The starting design was an antibody Fv that sat against a head decoration protein from Hyphomicrobiales, with the heavy chain making most of the contacts. All structures and binding outcomes described here came from computational prediction, not from measurement.

Target sequence: MTAADTPTAAIARLEGALARRGETVTIRRYTAATGTPRPKTDVAGIKAHVRAVRADELVGSITQNDSKVIMSPTGISALLPLRKGDKVLVADAEKNVEFASHIRVQDVLVRIELTVTG

Starting design: VH: EVQLQQSGAEVVRSGASVKLSCTASGFDIDFFFMHWVKQRPEKGLEWIGWIFDPGDTSYVPKFQGKATMTADTSSNTAYLQLSSLTSEDTAVYYCNARGFDYGGRENYWGQGTLVTVSA VL: DIVMTQSQKFMSTSVGDRVSITCKASQNVGSYVAWYQQKPGQSPKLMIYSASNRYTGVPDRFTGSGSGTDFTLTISNMQSEDLADYFCQQLYSDYYTFGAGTKLELK

Numbering runs sequentially along each chain, with no antibody scheme, and binder residues are marked heavy or light. Along the target's helix, heavy F31 lay against A17, L18 and R21 and reached strand residue H49. Heavy F100 covered target R13 and L14, while heavy F33 and F52 also leaned on R13. Heavy D28, D30, D53 and D56 formed salt bridges with the helix arginines, and heavy E106 paired with target R54 and R111. Heavy Y102 and light Y32, L91 and Y96 gathered around the target's N-terminus.

The first variant combined heavy F31->L, F100->K and Y108->N, and it ranked far lower than the start. No reliable pose emerged. Heavy F31 and F100 had covered nonpolar parts of the helix, and heavy Y108 had hydrogen-bonded to target R54. A lysine beside target R13 may have been repelled, although the three effects could not be separated.

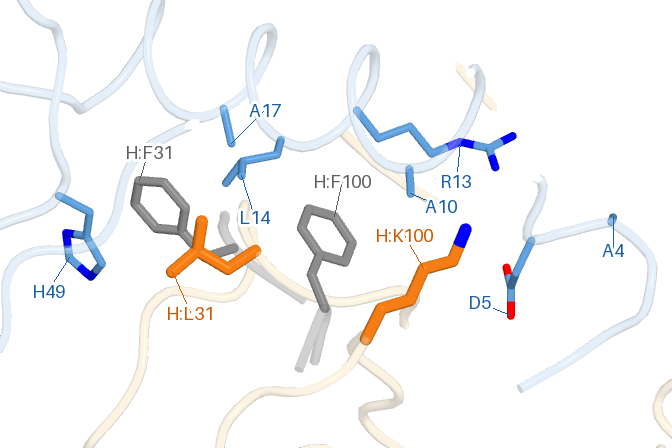
Heavy F31->L and F100->K, laid onto the earlier pose near target R13, L14, A17 and H49, with old side chains gray, new ones orange and target residues blue. In every panel, a dashed line is a polar contact in that particular model; the text counts only contacts that most of the models share.

Heavy F52->M and F100->D with light Y32->V also ranked far lower, leaving the complex without a dependable model. These substitutions removed rings from target R13, L14 and the N-terminus. With heavy position 100 now tried with either charge, one possible reading was that its neighbor, target L14, needed nonpolar cover.

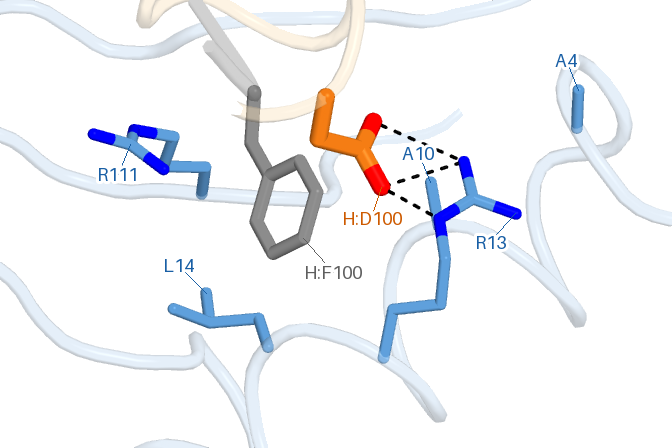
Heavy F100->D near target A10, R13, L14 and R111.

A variant carrying heavy F100->Y, D101->G and Y102->F ranked lower than the start. Heavy Y100 kept target L14 and made a backbone hydrogen bond to R111, but let go of R13. Heavy Y102 had spanned target M1, D5, A10, V105 and V110, whereas the phenylalanine rested on I103. Heavy G101, like the aspartate, only grazed the target, and heavy E106 lost its salt bridge to target R111. The new contacts apparently did not repay these losses.

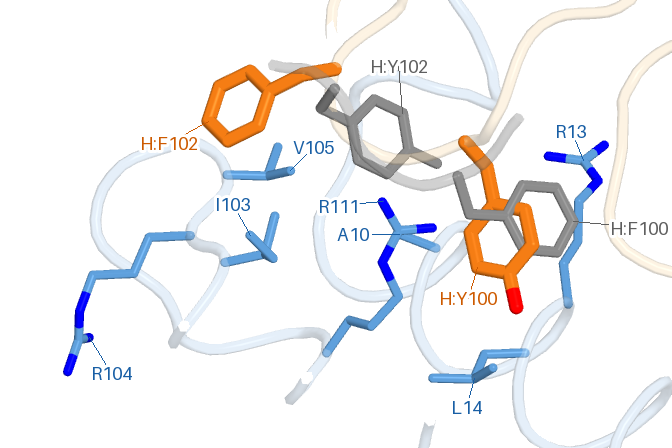
Heavy F100->Y and Y102->F among target R13, L14, I103, V105 and R111.

Light Y32->W alone left the ranking essentially unchanged. The tyrosine had lain across target M1, T2 and A3, while the larger indole merely brushed M1. Heavy Y102 and light L91 also shed contacts, suggesting that this N-terminal packing was negotiable. The starting design remained the current lead.

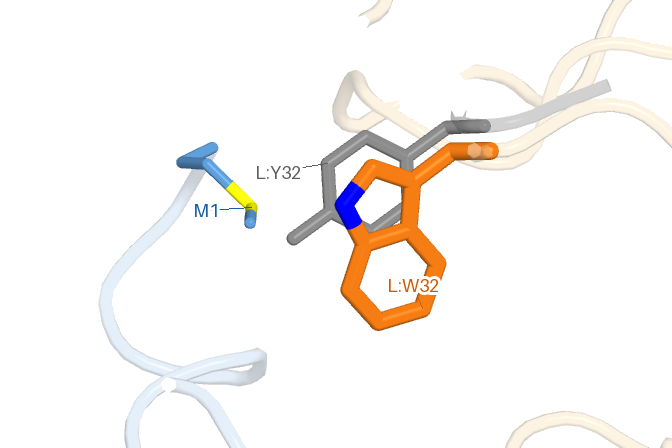
Light Y32->W beside target M1, with the old binder laid onto the new pose.

Pairing heavy Y102->F with light Y32->R produced a variant that ranked far higher and became the current lead. The pose shifted. Light R32 kept contact with target M1 and formed a salt bridge with D5, while heavy F102 narrowed its contacts to D5. Light D94 settled against target T2, light L91 lost its hold on T2 and A3, and heavy E106 gave up its bridge to target R111. The new charge pair was chemically sensible, but the gain could have come from either substitution or from the rearrangement they produced together.

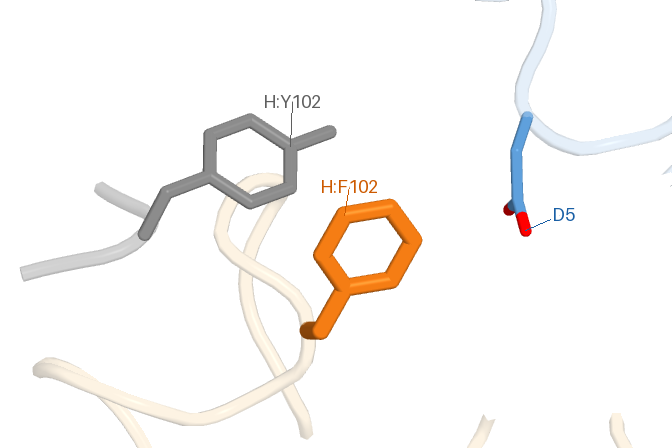
Heavy Y102->F beside target D5, with the old binder laid onto the new pose.

Heavy F31->Y and D56->Y, together with light D94->L, ranked lower than the current lead. In another shifted pose, heavy Y31 retained target H49 but left A17, L18 and R21, perhaps because its hydroxyl suited that largely nonpolar site poorly. Heavy Y56 traded a salt bridge with target R13 for packing against R13 and R20, and heavy D28 and D30 lost their bridges too. Light L94 moved from target T2 to A3 and D5, adding a backbone hydrogen bond, which seemingly could not offset the changes along the helix.

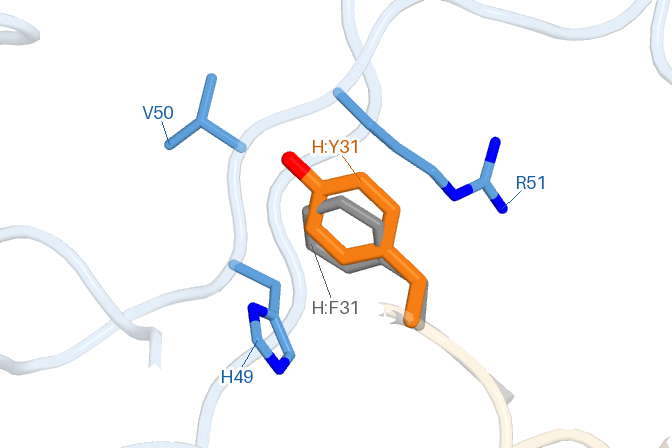
Heavy F31->Y near target H49, V50 and R51, with the old binder laid onto the new pose.

The single substitution heavy F33->L ranked higher and was carried forward. Leucine leaned on target R13 just as phenylalanine had, so the visible differences lay elsewhere. Heavy F31 extended to target L14, heavy R105 reached I103, and heavy E106 regained its bridge to R111, while a few packing contacts lapsed. The smaller nonpolar side chain may have allowed the neighboring loops to seat better.

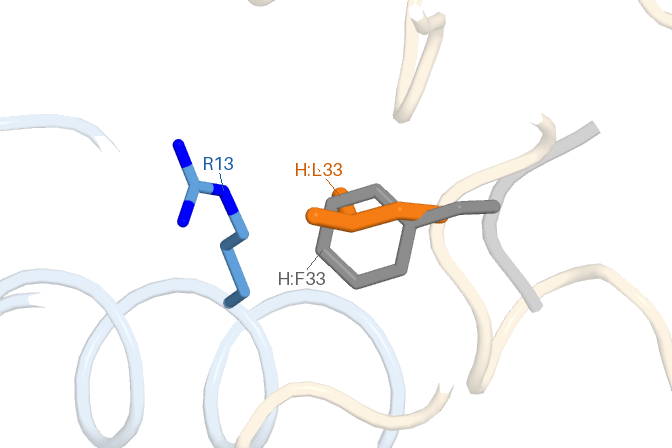
Heavy F33->L against target R13.

With heavy G26->Y and F31->M, the design ranked lower. Heavy position 26 only skimmed target R54 either way. Heavy M31 held target R21 and H49 but lost L14, A17 and L18, and a new salt bridge from heavy D30 to target R21 did not rescue the variant. The methionine was the likelier cause, since a flexible chain may fill this site less well than a flat ring.

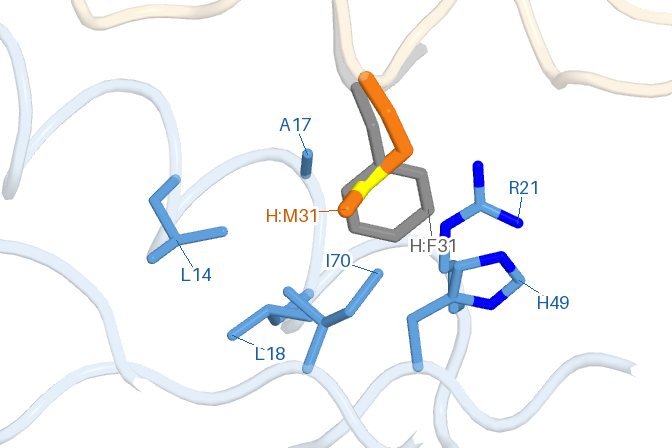
Heavy F31->M among target L14, A17, L18, R21 and H49.

On its own, heavy F31->D ranked far lower. The prediction could no longer place the binder with confidence. Despite the arginines nearby, a short charged side chain was probably a poor partner for target L14, A17 and L18, since burying a carboxylate means stripping away its water. This variant isolated the importance of heavy position 31.

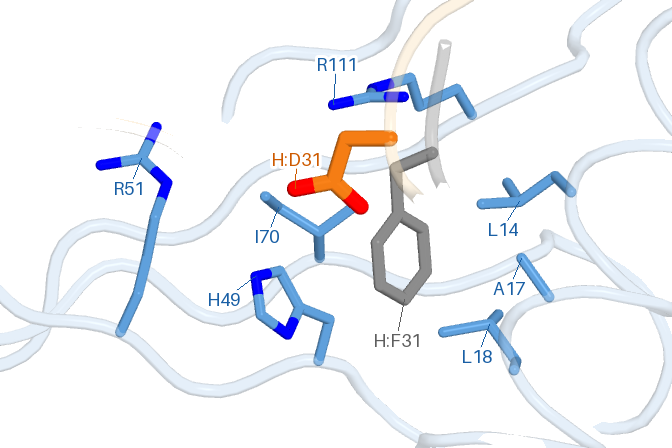
Heavy F31->D near target L14, A17, L18, H49 and R51.

Heavy G26->H ranked about level with the current lead and was not kept. Histidine, like glycine, had only a glancing contact with target R54. This tolerance for a ring supported the inference that heavy M31, more than Y26, had caused the earlier drop.

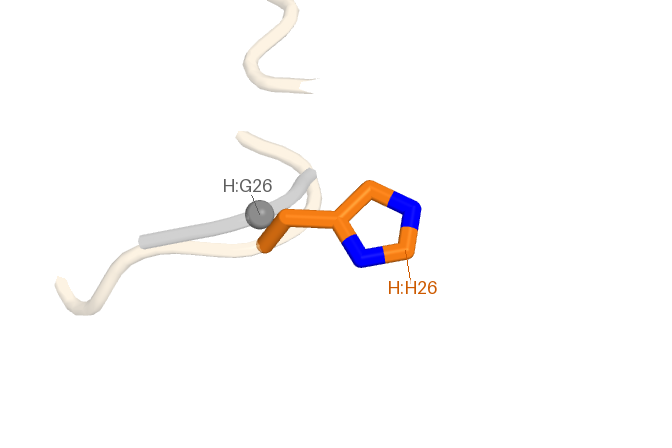
Heavy G26->H, with no target residue close enough to be drawn.

Combining heavy D30->S with light Y96->K made no real difference to the ranking, and the current lead stood. Heavy S30 stayed against target R21 but gave up the salt bridge to R20. Light K96 turned a hydrogen bond with target D5 into a salt bridge. The changes may have canceled, or each may have mattered little.

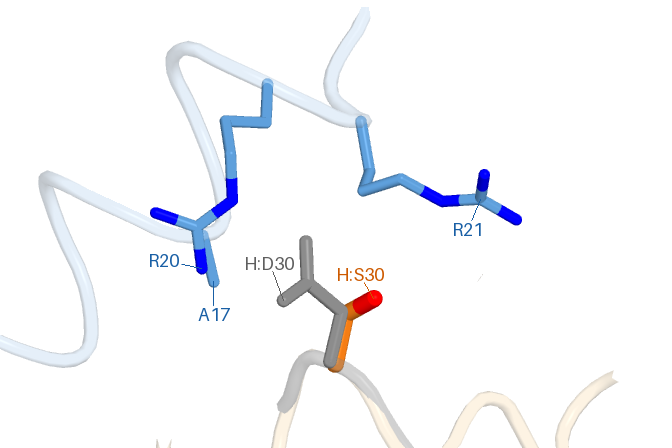
Heavy D30->S near target A17, R20 and R21.

The variant with heavy F52->Y, F100->L and F102->G ranked higher and took over as the current lead. Heavy Y52 still lay against target R13 and added hydrogen bonds to the R13 backbone and to R20, while heavy D53 lost its bridge to R20. Heavy L100 released target A10 but kept nonpolar cover over R13 and L14. Heavy G102 scarcely reached target D5, and heavy D101 gained contact with I103. The tyrosine's hydrogen bonds offered a plausible explanation, though no substitution was isolated. Evidently neither heavy position 100 nor 102 required a ring in this combination.

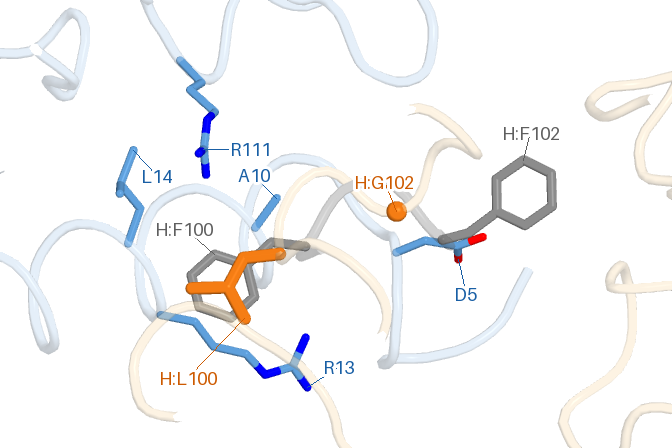
Heavy F100->L and F102->G near target D5, A10, R13, L14 and R111.

Heavy D28->A with light R32->Y ranked much the same as the current lead, which was retained. The alanine dropped the salt bridge to target R21. The restored tyrosine exchanged the bridge to target D5 for packing across M1, T2 and A3, and heavy W50 lost touch with target A4. Either the recovered packing compensated, or these charge pairs contributed little.

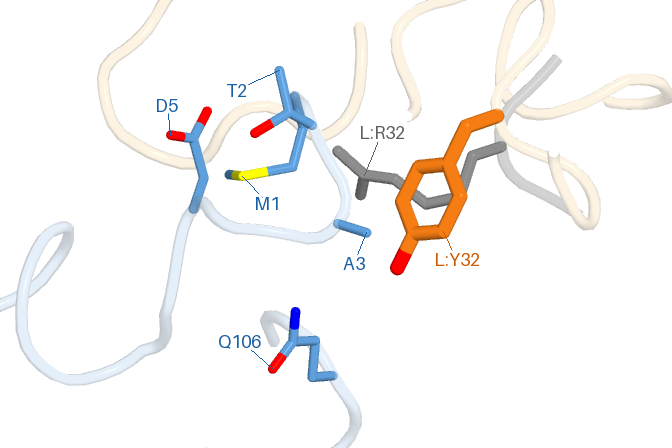
Light R32->Y near target M1, T2, A3 and D5.

Light R32->N by itself also held level in the ranking and was not adopted. Asparagine made no lasting contact with the target, so the salt bridge to target D5 appeared dispensable in this background. That cautioned against crediting the earlier large gain to the bridge alone.

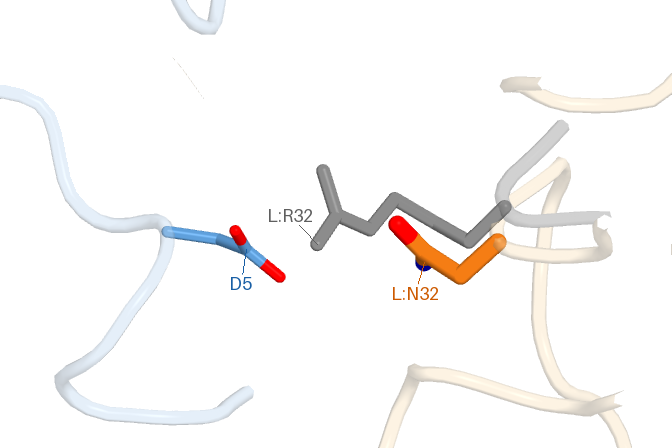
Light R32->N near target D5.

Heavy D30->Y and L33->E with light T56->Y ranked far lower. No trustworthy binding arrangement was found. Heavy D30 had bridged target R20 and R21, heavy L33 had rested on A4 and R13, and light T56 had no stable contact. Because serine had been tolerated at heavy position 30, tyrosine's bulk there or a charge at the nonpolar heavy position 33 seemed more suspect than the lost aspartate, but neither was tested alone.

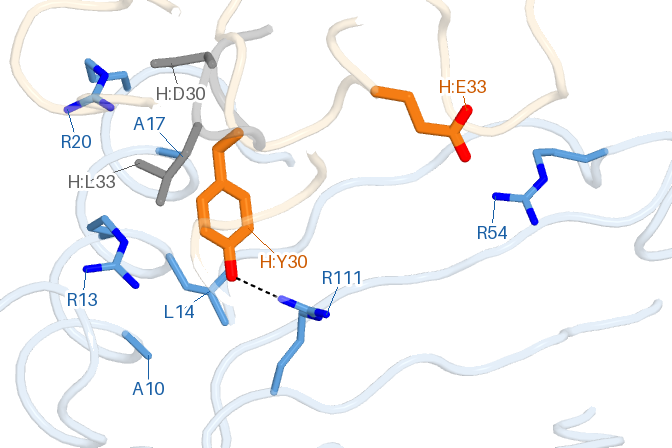
Heavy D30->Y and L33->E near target R13, L14, A17 and R20.

The best design overall carried heavy F33->L, F52->Y, F100->L and Y102->G with light Y32->R. It ranked far higher than the start, and its interface was predicted with confidence.

Final design: VH: EVQLQQSGAEVVRSGASVKLSCTASGFDIDFFLMHWVKQRPEKGLEWIGWIYDPGDTSYVPKFQGKATMTADTSSNTAYLQLSSLTSEDTAVYYCNARGLDGGGRENYWGQGTLVTVSA VL: DIVMTQSQKFMSTSVGDRVSITCKASQNVGSRVAWYQQKPGQSPKLMIYSASNRYTGVPDRFTGSGSGTDFTLTISNMQSEDLADYFCQQLYSDYYTFGAGTKLELK

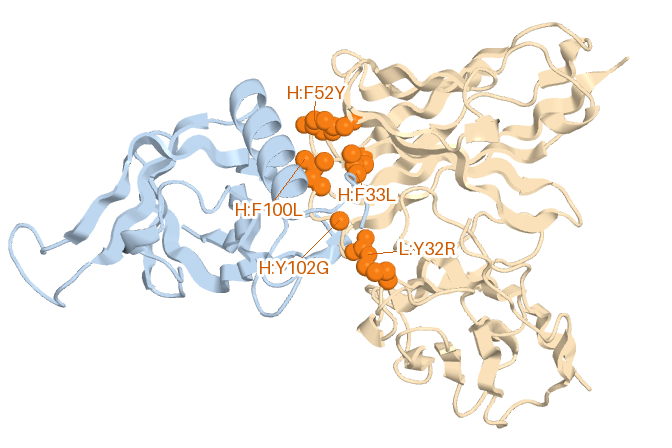
The whole final complex, with the target pale blue, the binder pale orange and side chains that differ from the start as orange spheres.

For this target, the predictions favored nonpolar cover of the helix, surrounded by polar partners for its arginines. Phenylalanine at heavy 31, against target L14, A17, L18, R21 and H49, was the clearest preference, as every variant replacing it ranked lower. Leucine was favored at heavy 33 and accommodated at heavy 100, both beside target R13. Tyrosine at heavy 52 supplied hydrogen bonds to target R13 and R20. Acidic side chains at heavy 56 and 106 paired with target R13, R54 and R111, heavy R105 with E113, and heavy Y108 hydrogen-bonded to R54, although none was tested alone. Heavy 26 and light 32 were permissive, and variants lacking the aspartate at heavy 28 or 30 could hold their rank. The predictions argued most firmly against charge at heavy 31 and, from combined substitutions only, against charge at heavy 33 or 100.